# A nanobody against 6-carboxy-5,6,7,8-tetrahydropterin synthase

The target was 6-carboxy-5,6,7,8-tetrahydropterin synthase from Syntrophomonadaceae, or possibly one domain of it. The site was a patch of helices and adjoining loops, and the binder was a 117-residue nanobody.

Target sequence: MPYYLTVSQNFEAAHYLSGYSGNCANIHGHTWKVEVTIVGSQLDSIGMLVDFRDIRRELAAVLVQFDHALINEIAPFDKINPTSENLAFFIYQHMKGQFAGYRLESVKVWESEHAWAVYKEEE

Starting nanobody: QLQLVESGGGLVQAGGSMRLSCAASGFSDDYIMGWHRQAPGKQRELVAKIYYSYIYYDDSVKGRFTISRDNTKNTVYLQMNSLKVEDTAVYYCAAKGVLPEDAGTYWGQGTQVTVSS

Modelled complex:
């Protein structure tokens, strides 16, 4: 019976999408919300799967480069559009493997309060 | 061709230091470079990784090991200080792409580190 643990963090950043025909082609800023979900079945002796503070600390370390920045100037987003999909993939690659004994289930990146992208790998 | 070749392993006394090198031929800066280790009878575990200014260390090595990358030599280093017998393992260099077109993980052949008491 698996437990799913989710941590979220926001950051403020600008981006634009090259080749898009719409308002997103222009530089614009907004609040980004990122959710990281860990899954596992084995609790420790005090009933915890993993400490939420550990997840939050590692996510913050990945996201700090984007905060109050133009994402398009930060590798690899100087080479690919900083879409929610590409951000989710990027964050997933950085977070994978950091939680020994538990699996990184997914990374969700909110494009707005109505839309988000999720990246996950098959088991 | 993309290739990872580790070097610098060997025998060292507890409390000593050693520097591992990983020649990362063909890997651009858009790869997360890392070191993993596998002790006898244990699973391979992440030790450290680096991508630009992002650096991660496993808690068991934090404060003792330092990962660095020299882009002019296409080489990743792991400086290991205050070595313990528990650090004995085969150390593997790894590269993981952050562009979807470069998805996948590449591994070197490994280098043995043996820490004697």
């Amino acid at each position: 019976m698996p437990y799913y643990l989710t941590v979220s963090q926001n950051f403020e950043a600008a981006h634009y999408l090259s080749g898009y025909s719409g308002n997103c082609a222009n530089i614009h800023g907004h609040t980004w919300k990122v959710e990281v979900t860990i899954v596992g079945s084995q609790l420790d002796s005090i009933g915890m799967l993993v400490d939420f503070r550990d997840i939050r600390r590692e996510l913050a370390a990945v996201l700090v480069q984007f905060d109050h920045a133009l994402i398009n100037e930060i590798a690899p987003f100087d080479k690919i559009n900083p879409t929610s999909e590409n951000l989710a993939f990027f964050i997933y690659q950085h977070m994978k493997g950091q939680f020994a004994g538990y699996r990184l289930e997914s990374v969700k990146v909110w494009e707005s309060e109505h839309a988000w992208a999720v990246y996950k790998e098959e088991e | 061709q993309l290739q990872l070749v580790e070097s610098g392993g060997g025998l060292v006394q507890a409390g000593g230091s050693m520097r591992l090198s990983c020649a990362a031929s063909g890997f651009s800066d858009d790869y997360i470079m890392g070191w993993h280790r596998q002790a006898p009878g244990k699973q391979r575990e992440l030790v450290a990784k680096i991508y630009y200014s992002y650096i991660y260390y496993d808690d068991s090595v934090k404060g003792r090991f330092t990962i660095s990358r020299d882009n002019t030599k296409n080489t990743v280093y792991l400086q290991m200080n205050s070595l313990k017998v528990e650090d004995t393992a085969v150390y593997y260099c790894a590269a993981k792409g952050v562009l979807p077109e470069d998805a996948g993980t590449y591994w070197g052949q490994g280098t043995q580190v043996t820490v004697s008491s």

All structures and binding outcomes here were predicted by computer, with nothing measured. Residues are numbered sequentially along each chain, without an antibody numbering scheme.

In the starting model, CDR2 stretched from target Glu58 and Ala61 across His94 to Ala75. CDR3 covered target Pro76, Ile80, Phe89, Phe90 and Gln93, while CDR1 reached Lys79, Gln93 and His94. Each step mutated the working design, meaning the best so far, and was judged against it.

## The CDR2 and CDR3 faces

The first step changed Tyr56 to Arg in CDR2 and Val98 to Leu in CDR3, and the nanobody was predicted to grip the target worse. Tyr56 had rested against target Glu58 and Gln98; arginine kept the Gln98 contact and formed a salt bridge with Glu58. Leucine stayed on target Phe90 but traded Pro76 for Gln93 and His94. Binder Lys49 and Tyr54 also lost contacts with target Gln98. Neither mutation could be blamed alone, and both were dropped.

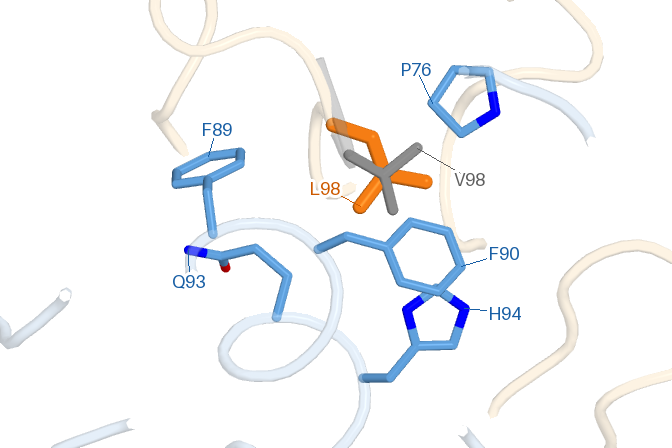
Val98 to Leu beside target Pro76, Phe90, Gln93 and His94, with the old side chain gray, the new one orange and target residues blue. Throughout, dashed lines are the polar contacts of just the one model drawn; the text follows the consensus of the predictions, so the two can differ.

Changing Tyr52 to Arg in CDR2 and Leu99 to Phe in CDR3 sharply reduced predicted binding. Tyr52 had touched target Ala75, and Leu99 had lain against Pro76 and Ile80. The variant could not be placed reliably, so there were no new contacts to inspect. Either the added charge or the larger ring might have suited these nonpolar loop residues poorly.

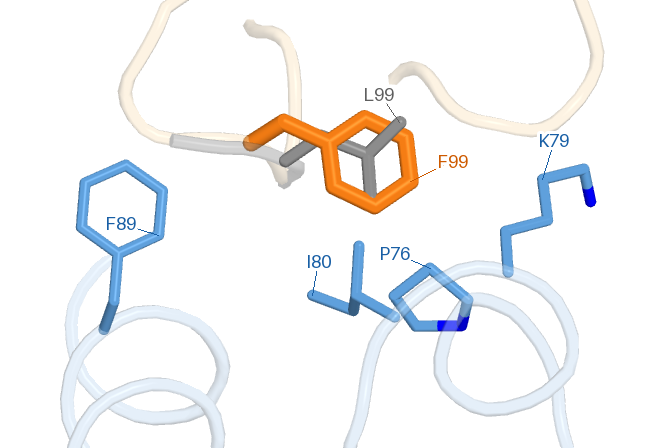
Leu99 to Phe, overlaid on the working design's pose, near target Pro76, Lys79, Ile80 and Phe89.

For Tyr54 to Lys in CDR2, the verdict was worse predicted binding. The tyrosine had covered target Ala61, Val62 and His94 and hydrogen-bonded to Gln98, whereas lysine made only a hydrogen bond to the Ala61 backbone. Binder Lys49 also let go of target Gln98 and the target Lys96 backbone, although the binder's own Lys96 picked up the latter. A thin, charged chain probably could not replace the ring's broad surface.

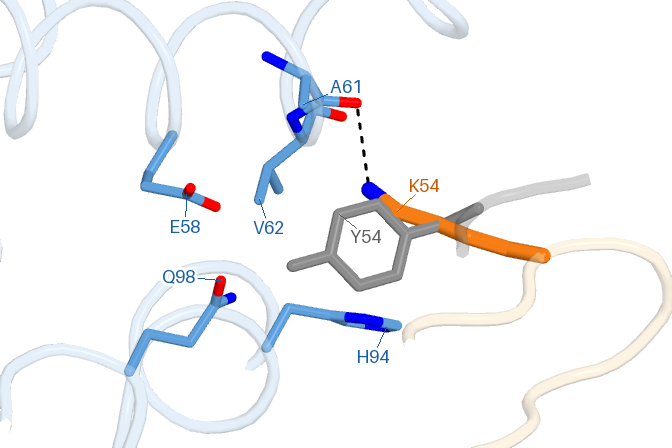
Tyr54 to Lys among target Glu58, Ala61, Val62, His94 and Gln98.

With Tyr52 to Leu and Tyr54 to His, both in CDR2, the modelled grip was far worse. No dependable arrangement emerged to replace the tyrosines' contacts with target Ala75 and the patch around Ala61 and His94. The previous step made position 54 a reasonable suspect, histidine being smaller and more polar than tyrosine, but the pair left that unresolved.

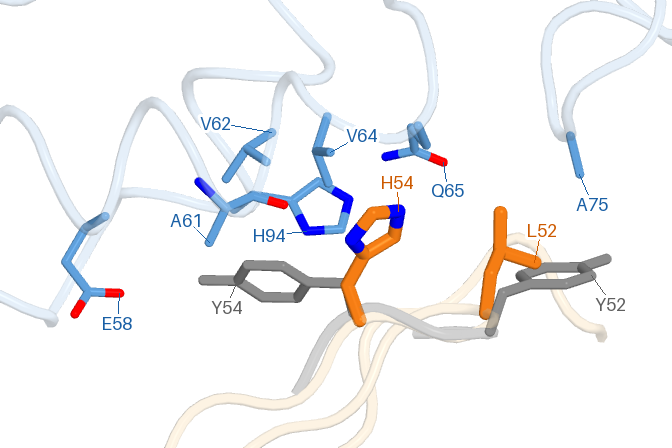
Tyr52 to Leu and Tyr54 to His, overlaid on the working design's pose, with target Ala61, Val62, Ala75 and His94.

On its own, Tyr52 to Gly did not appreciably alter predicted binding. Glycine gave up the contact with target Ala75, and the binder's framework Lys62 no longer sat near the similarly charged target Arg57. The ring therefore seemed to contribute little, although that did not mean any side chain would fit there. The starting sequence remained the working design.

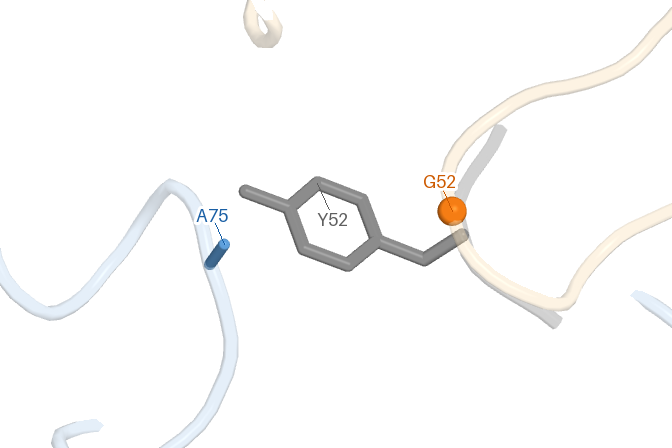
Tyr52 to Gly next to target Ala75.

## Around target Phe89, Phe90 and His94

Tyr51 to Asn in CDR2, together with Pro100 to Phe in CDR3, came out with much worse computed binding. Tyr51 had leaned on target Phe90 and His94 while hydrogen-bonding to the Ala75 backbone, and Pro100 had sat against target Phe89. The variant had no trustworthy placement. Lost aromatic packing and a reshaped CDR3 were both plausible causes, and this step could not separate them.

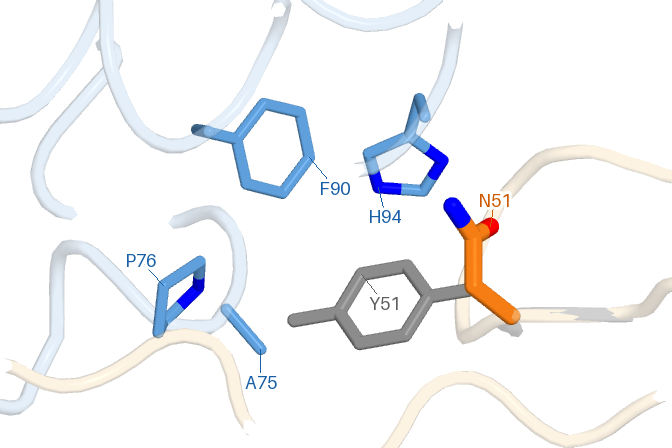
Tyr51 to Asn, overlaid on the working design's pose, with target Ala75, Pro76, Phe90 and His94.

With Ala103 to Pro in CDR3, the nanobody was predicted to hold the target better. Proline kept alanine's contact with target Phe89, and the backbone at this position gained a hydrogen bond to target Gln93. Because proline restricts backbone rotation, it may have steadied the loop in a shape suited to that bond. Pro103 entered the working design.

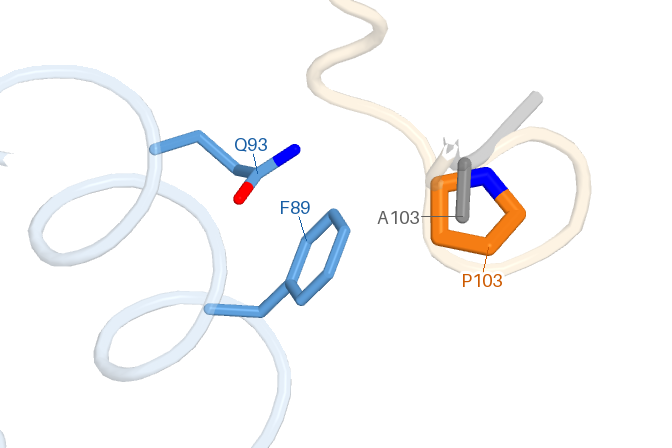
Ala103 to Pro beside target Phe89 and Gln93.

In that background, Lys49 to Ile in CDR2 greatly reduced computed binding. Lysine had donated hydrogen bonds to the backbone of target His94 and Lys96 and brushed Gln98, where a helix gave way to a loop. Exposed carbonyls at a helix end are good partners for an amino group. Isoleucine had nothing to offer them, which may be why no convincing complex emerged.

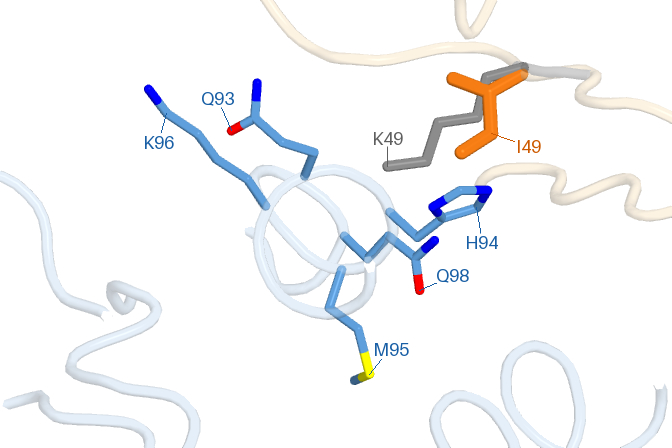
Lys49 to Ile, overlaid on the working design's pose, near target His94, Lys96 and Gln98.

For Tyr51 to Leu, the predicted outcome was weaker binding. Leucine still reached target Phe90 but lost His94 and the hydrogen bond to the Ala75 backbone. The effects spread, with binder Ile32 leaving target His94 and binder Tyr54 leaving Ala61 and Val62. Binder Lys96 gained a hydrogen bond to target Gln93 and a salt bridge to Glu121, but also approached the target's positive Lys96. Hydrophobicity alone seemed insufficient at position 51.

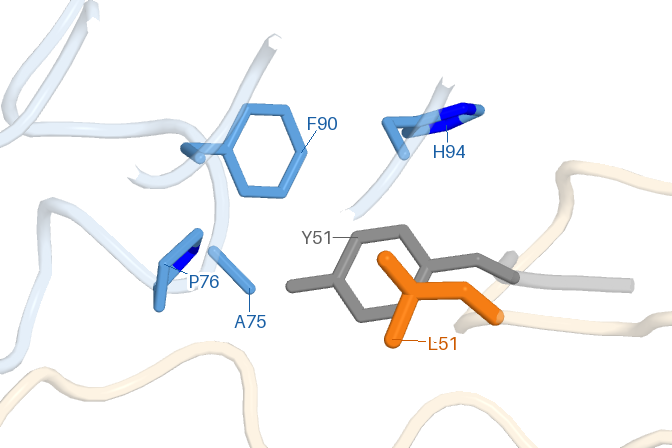
Tyr51 to Leu with target Ala75, Pro76, Phe90 and His94.

With Tyr51 to Lys, the expected grip was far worse, and the nanobody's position on the target became uncertain. Lysine can donate a hydrogen bond, but it would have put a flexible, charged chain where a flat ring had met target Phe90 and His94. Together with the leucine result, this suggested that the site favored tyrosine's combination of ring and hydroxyl.

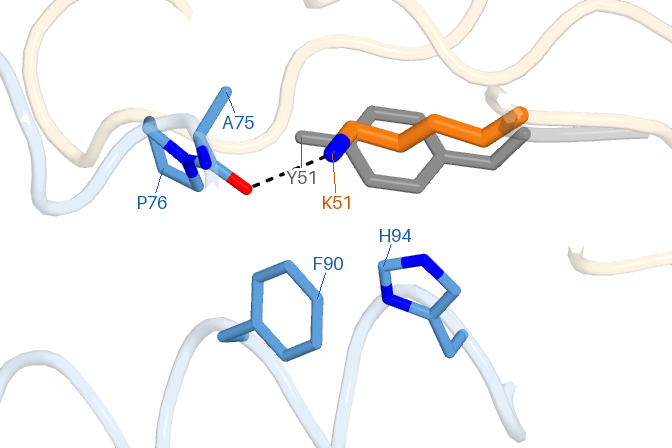
Tyr51 to Lys near target Ala75, Pro76, Phe90 and His94.

Changing Lys49 to Tyr reduced predicted binding. The hydrogen bonds to the backbone of target His94 and Lys96 disappeared, and tyrosine found no lasting partner despite its hydroxyl. Since isoleucine had also fared poorly, lysine's reach and charged tip were probably what suited this helix end. Lys49 stayed.

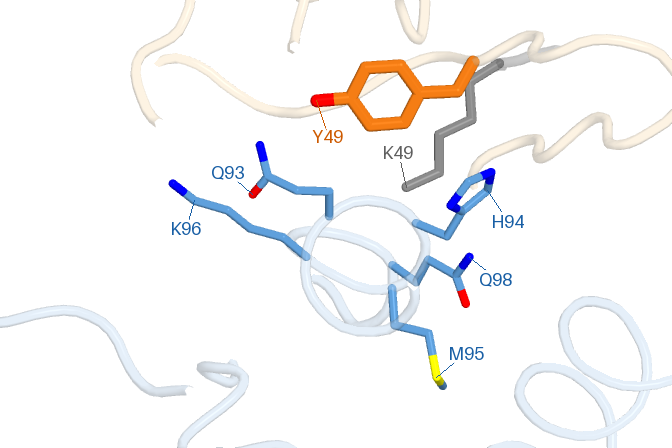
Lys49 to Tyr beside target Gln93, His94, Lys96 and Gln98.

For Tyr51 to Val with Tyr54 to Asp, the computed answer was much weaker binding. The pair removed both CDR2 rings that had touched target His94, and no reliable complex was obtained. Valine presumably fell short of the surface Tyr51 had covered, while aspartate would have brought a charge toward the nonpolar target Ala61 and Val62. Their separate costs were unknown.

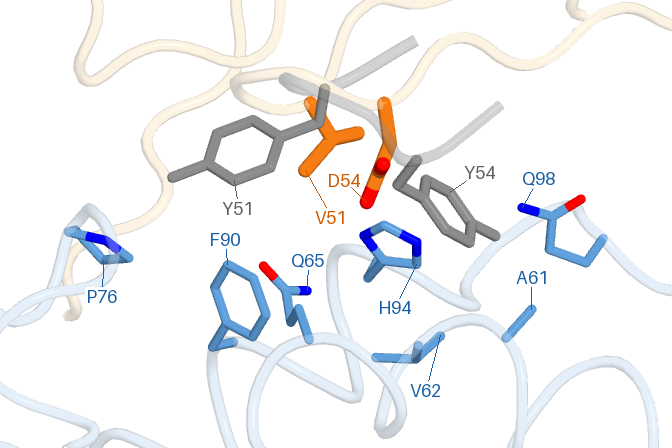
Tyr51 to Val and Tyr54 to Asp with target Ala61, Val62, Phe90 and His94.

## The charged rim and the CDR3 loop

With Ser28 to Thr in CDR1 and Tyr56 to Arg in CDR2, the modelled grip improved. Position 28 made no persistent contact before or after. Arg56 exchanged tyrosine's packing against target Glu58 and Gln98 for a salt bridge to Glu58 and contact with Ala61, despite lying near the positive target Arg57. Target Gln98 now hydrogen-bonded to binder Lys49 instead of Tyr54, and the target Lys96 backbone switched from binder Lys49 to binder Lys96.

Both mutations were kept. The salt bridge was a tempting explanation, but it had also formed in the unfavorable first step, alongside Val98 to Leu. The accompanying mutation or the Pro103 background apparently mattered, and arginine was never tested alone.

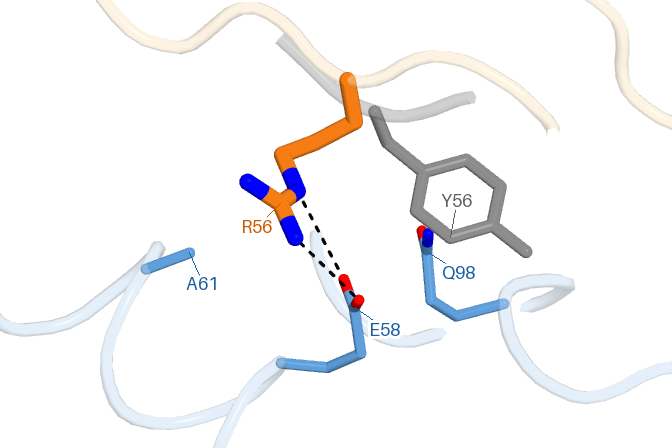
Tyr56 to Arg beside target Glu58, Ala61 and Gln98.

Mutating the binder's Lys96 to Ile in CDR3 greatly boosted predicted binding. The lysine had lain against target Gln93 and hydrogen-bonded to the backbone of target Gln93 and Lys96. Isoleucine gave up those bonds and nestled against both residues, while binder Asp30 lost its packing against target Lys79 but kept their salt bridge. The gain may have come from removing a positive charge near the target's lysine and supplying a side chain that was easier to bury. Ile96 was carried forward.

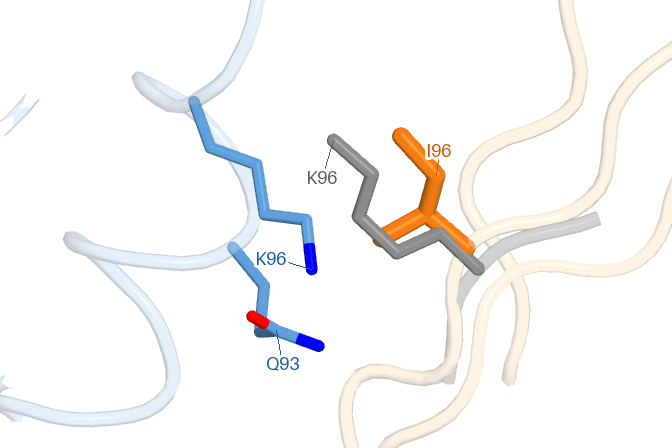
Binder Lys96 to Ile with target Gln93 and Lys96.

Asp30 to Asn in CDR1, paired with Pro100 to Thr in CDR3, meant far worse expected binding. Neutral asparagine lost the salt bridge to target Lys79 and only grazed Pro76. Threonine lost proline's contact with target Phe89 and found no stable replacement. Either loss could have mattered, and the pair was discarded.

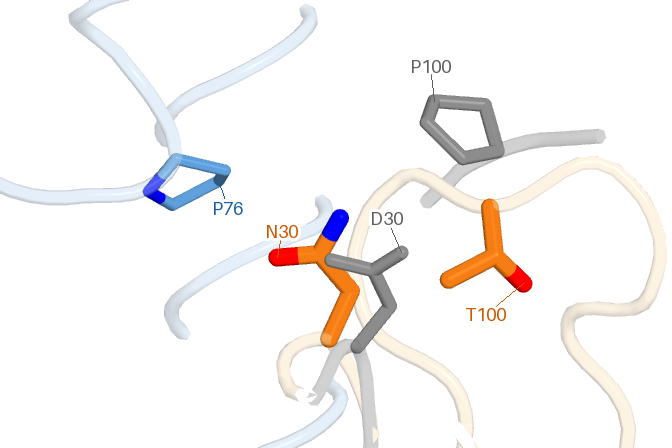
Asp30 to Asn and Pro100 to Thr, with the earlier binder overlaid on the new pose and target Pro76 shown.

Taken alone, Pro100 to Thr cut predicted binding severely, leaving no well-defined complex. Proline had probably both shaped CDR3 and offered its ring to target Phe89, a common pairing with aromatic residues. This mutation was thus enough to produce a large loss, so the preceding step did not establish how much Asp30 mattered. Pro100 was retained.

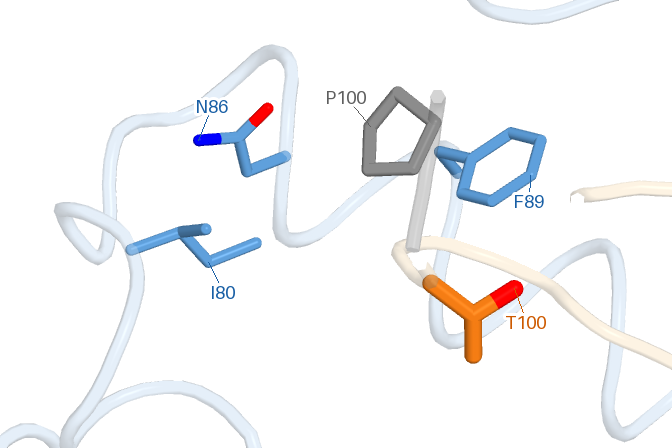
Pro100 to Thr, overlaid on the working design's pose, near target Ile80, Asn86 and Phe89.

## The whole interface

The best design carried Ser28 to Thr, Tyr56 to Arg, Lys96 to Ile and Ala103 to Pro. It was predicted to bind far better than the starting nanobody, and its interface was modelled with confidence.

Final nanobody: QLQLVESGGGLVQAGGSMRLSCAASGFTDDYIMGWHRQAPGKQRELVAKIYYSYIRYDDSVKGRFTISRDNTKNTVYLQMNSLKVEDTAVYYCAAIGVLPEDPGTYWGQGTQVTVSS

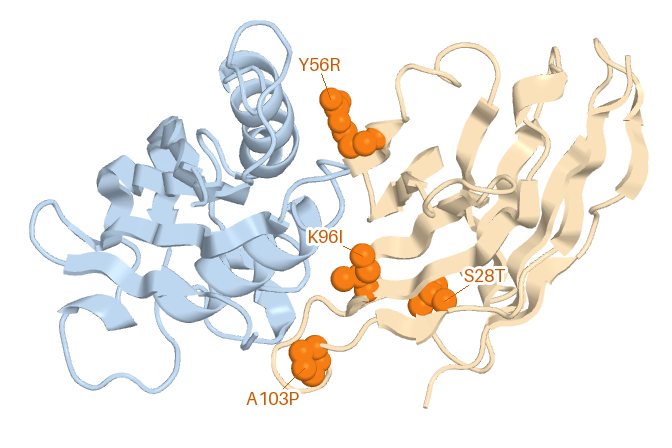
The final complex, with the target pale blue, the nanobody pale orange and side chains that differ from the start as orange spheres.

The predictions favored a binder with tyrosines at 51 and 54 around target His94, the first also reaching Phe90 and the Ala75 backbone, the second covering Ala61 and Val62. They favored lysine at binder position 49, where it could hydrogen-bond to the helix end, but nonpolar isoleucine at 96, against target Gln93 and Lys96. Prolines at binder positions 100 and 103 suited target Phe89.

Support was less direct for binder Arg56 opposite target Glu58, binder Asp30 opposite target Lys79, and the binder's aliphatic Val98 and Leu99 over target Pro76, since none was varied alone. Binder Tyr52 appeared dispensable. The changes to avoid, by these predictions, were smaller or charged replacements for Tyr51 and Tyr54, removal of the amino group at position 49, and loss of the proline at 100.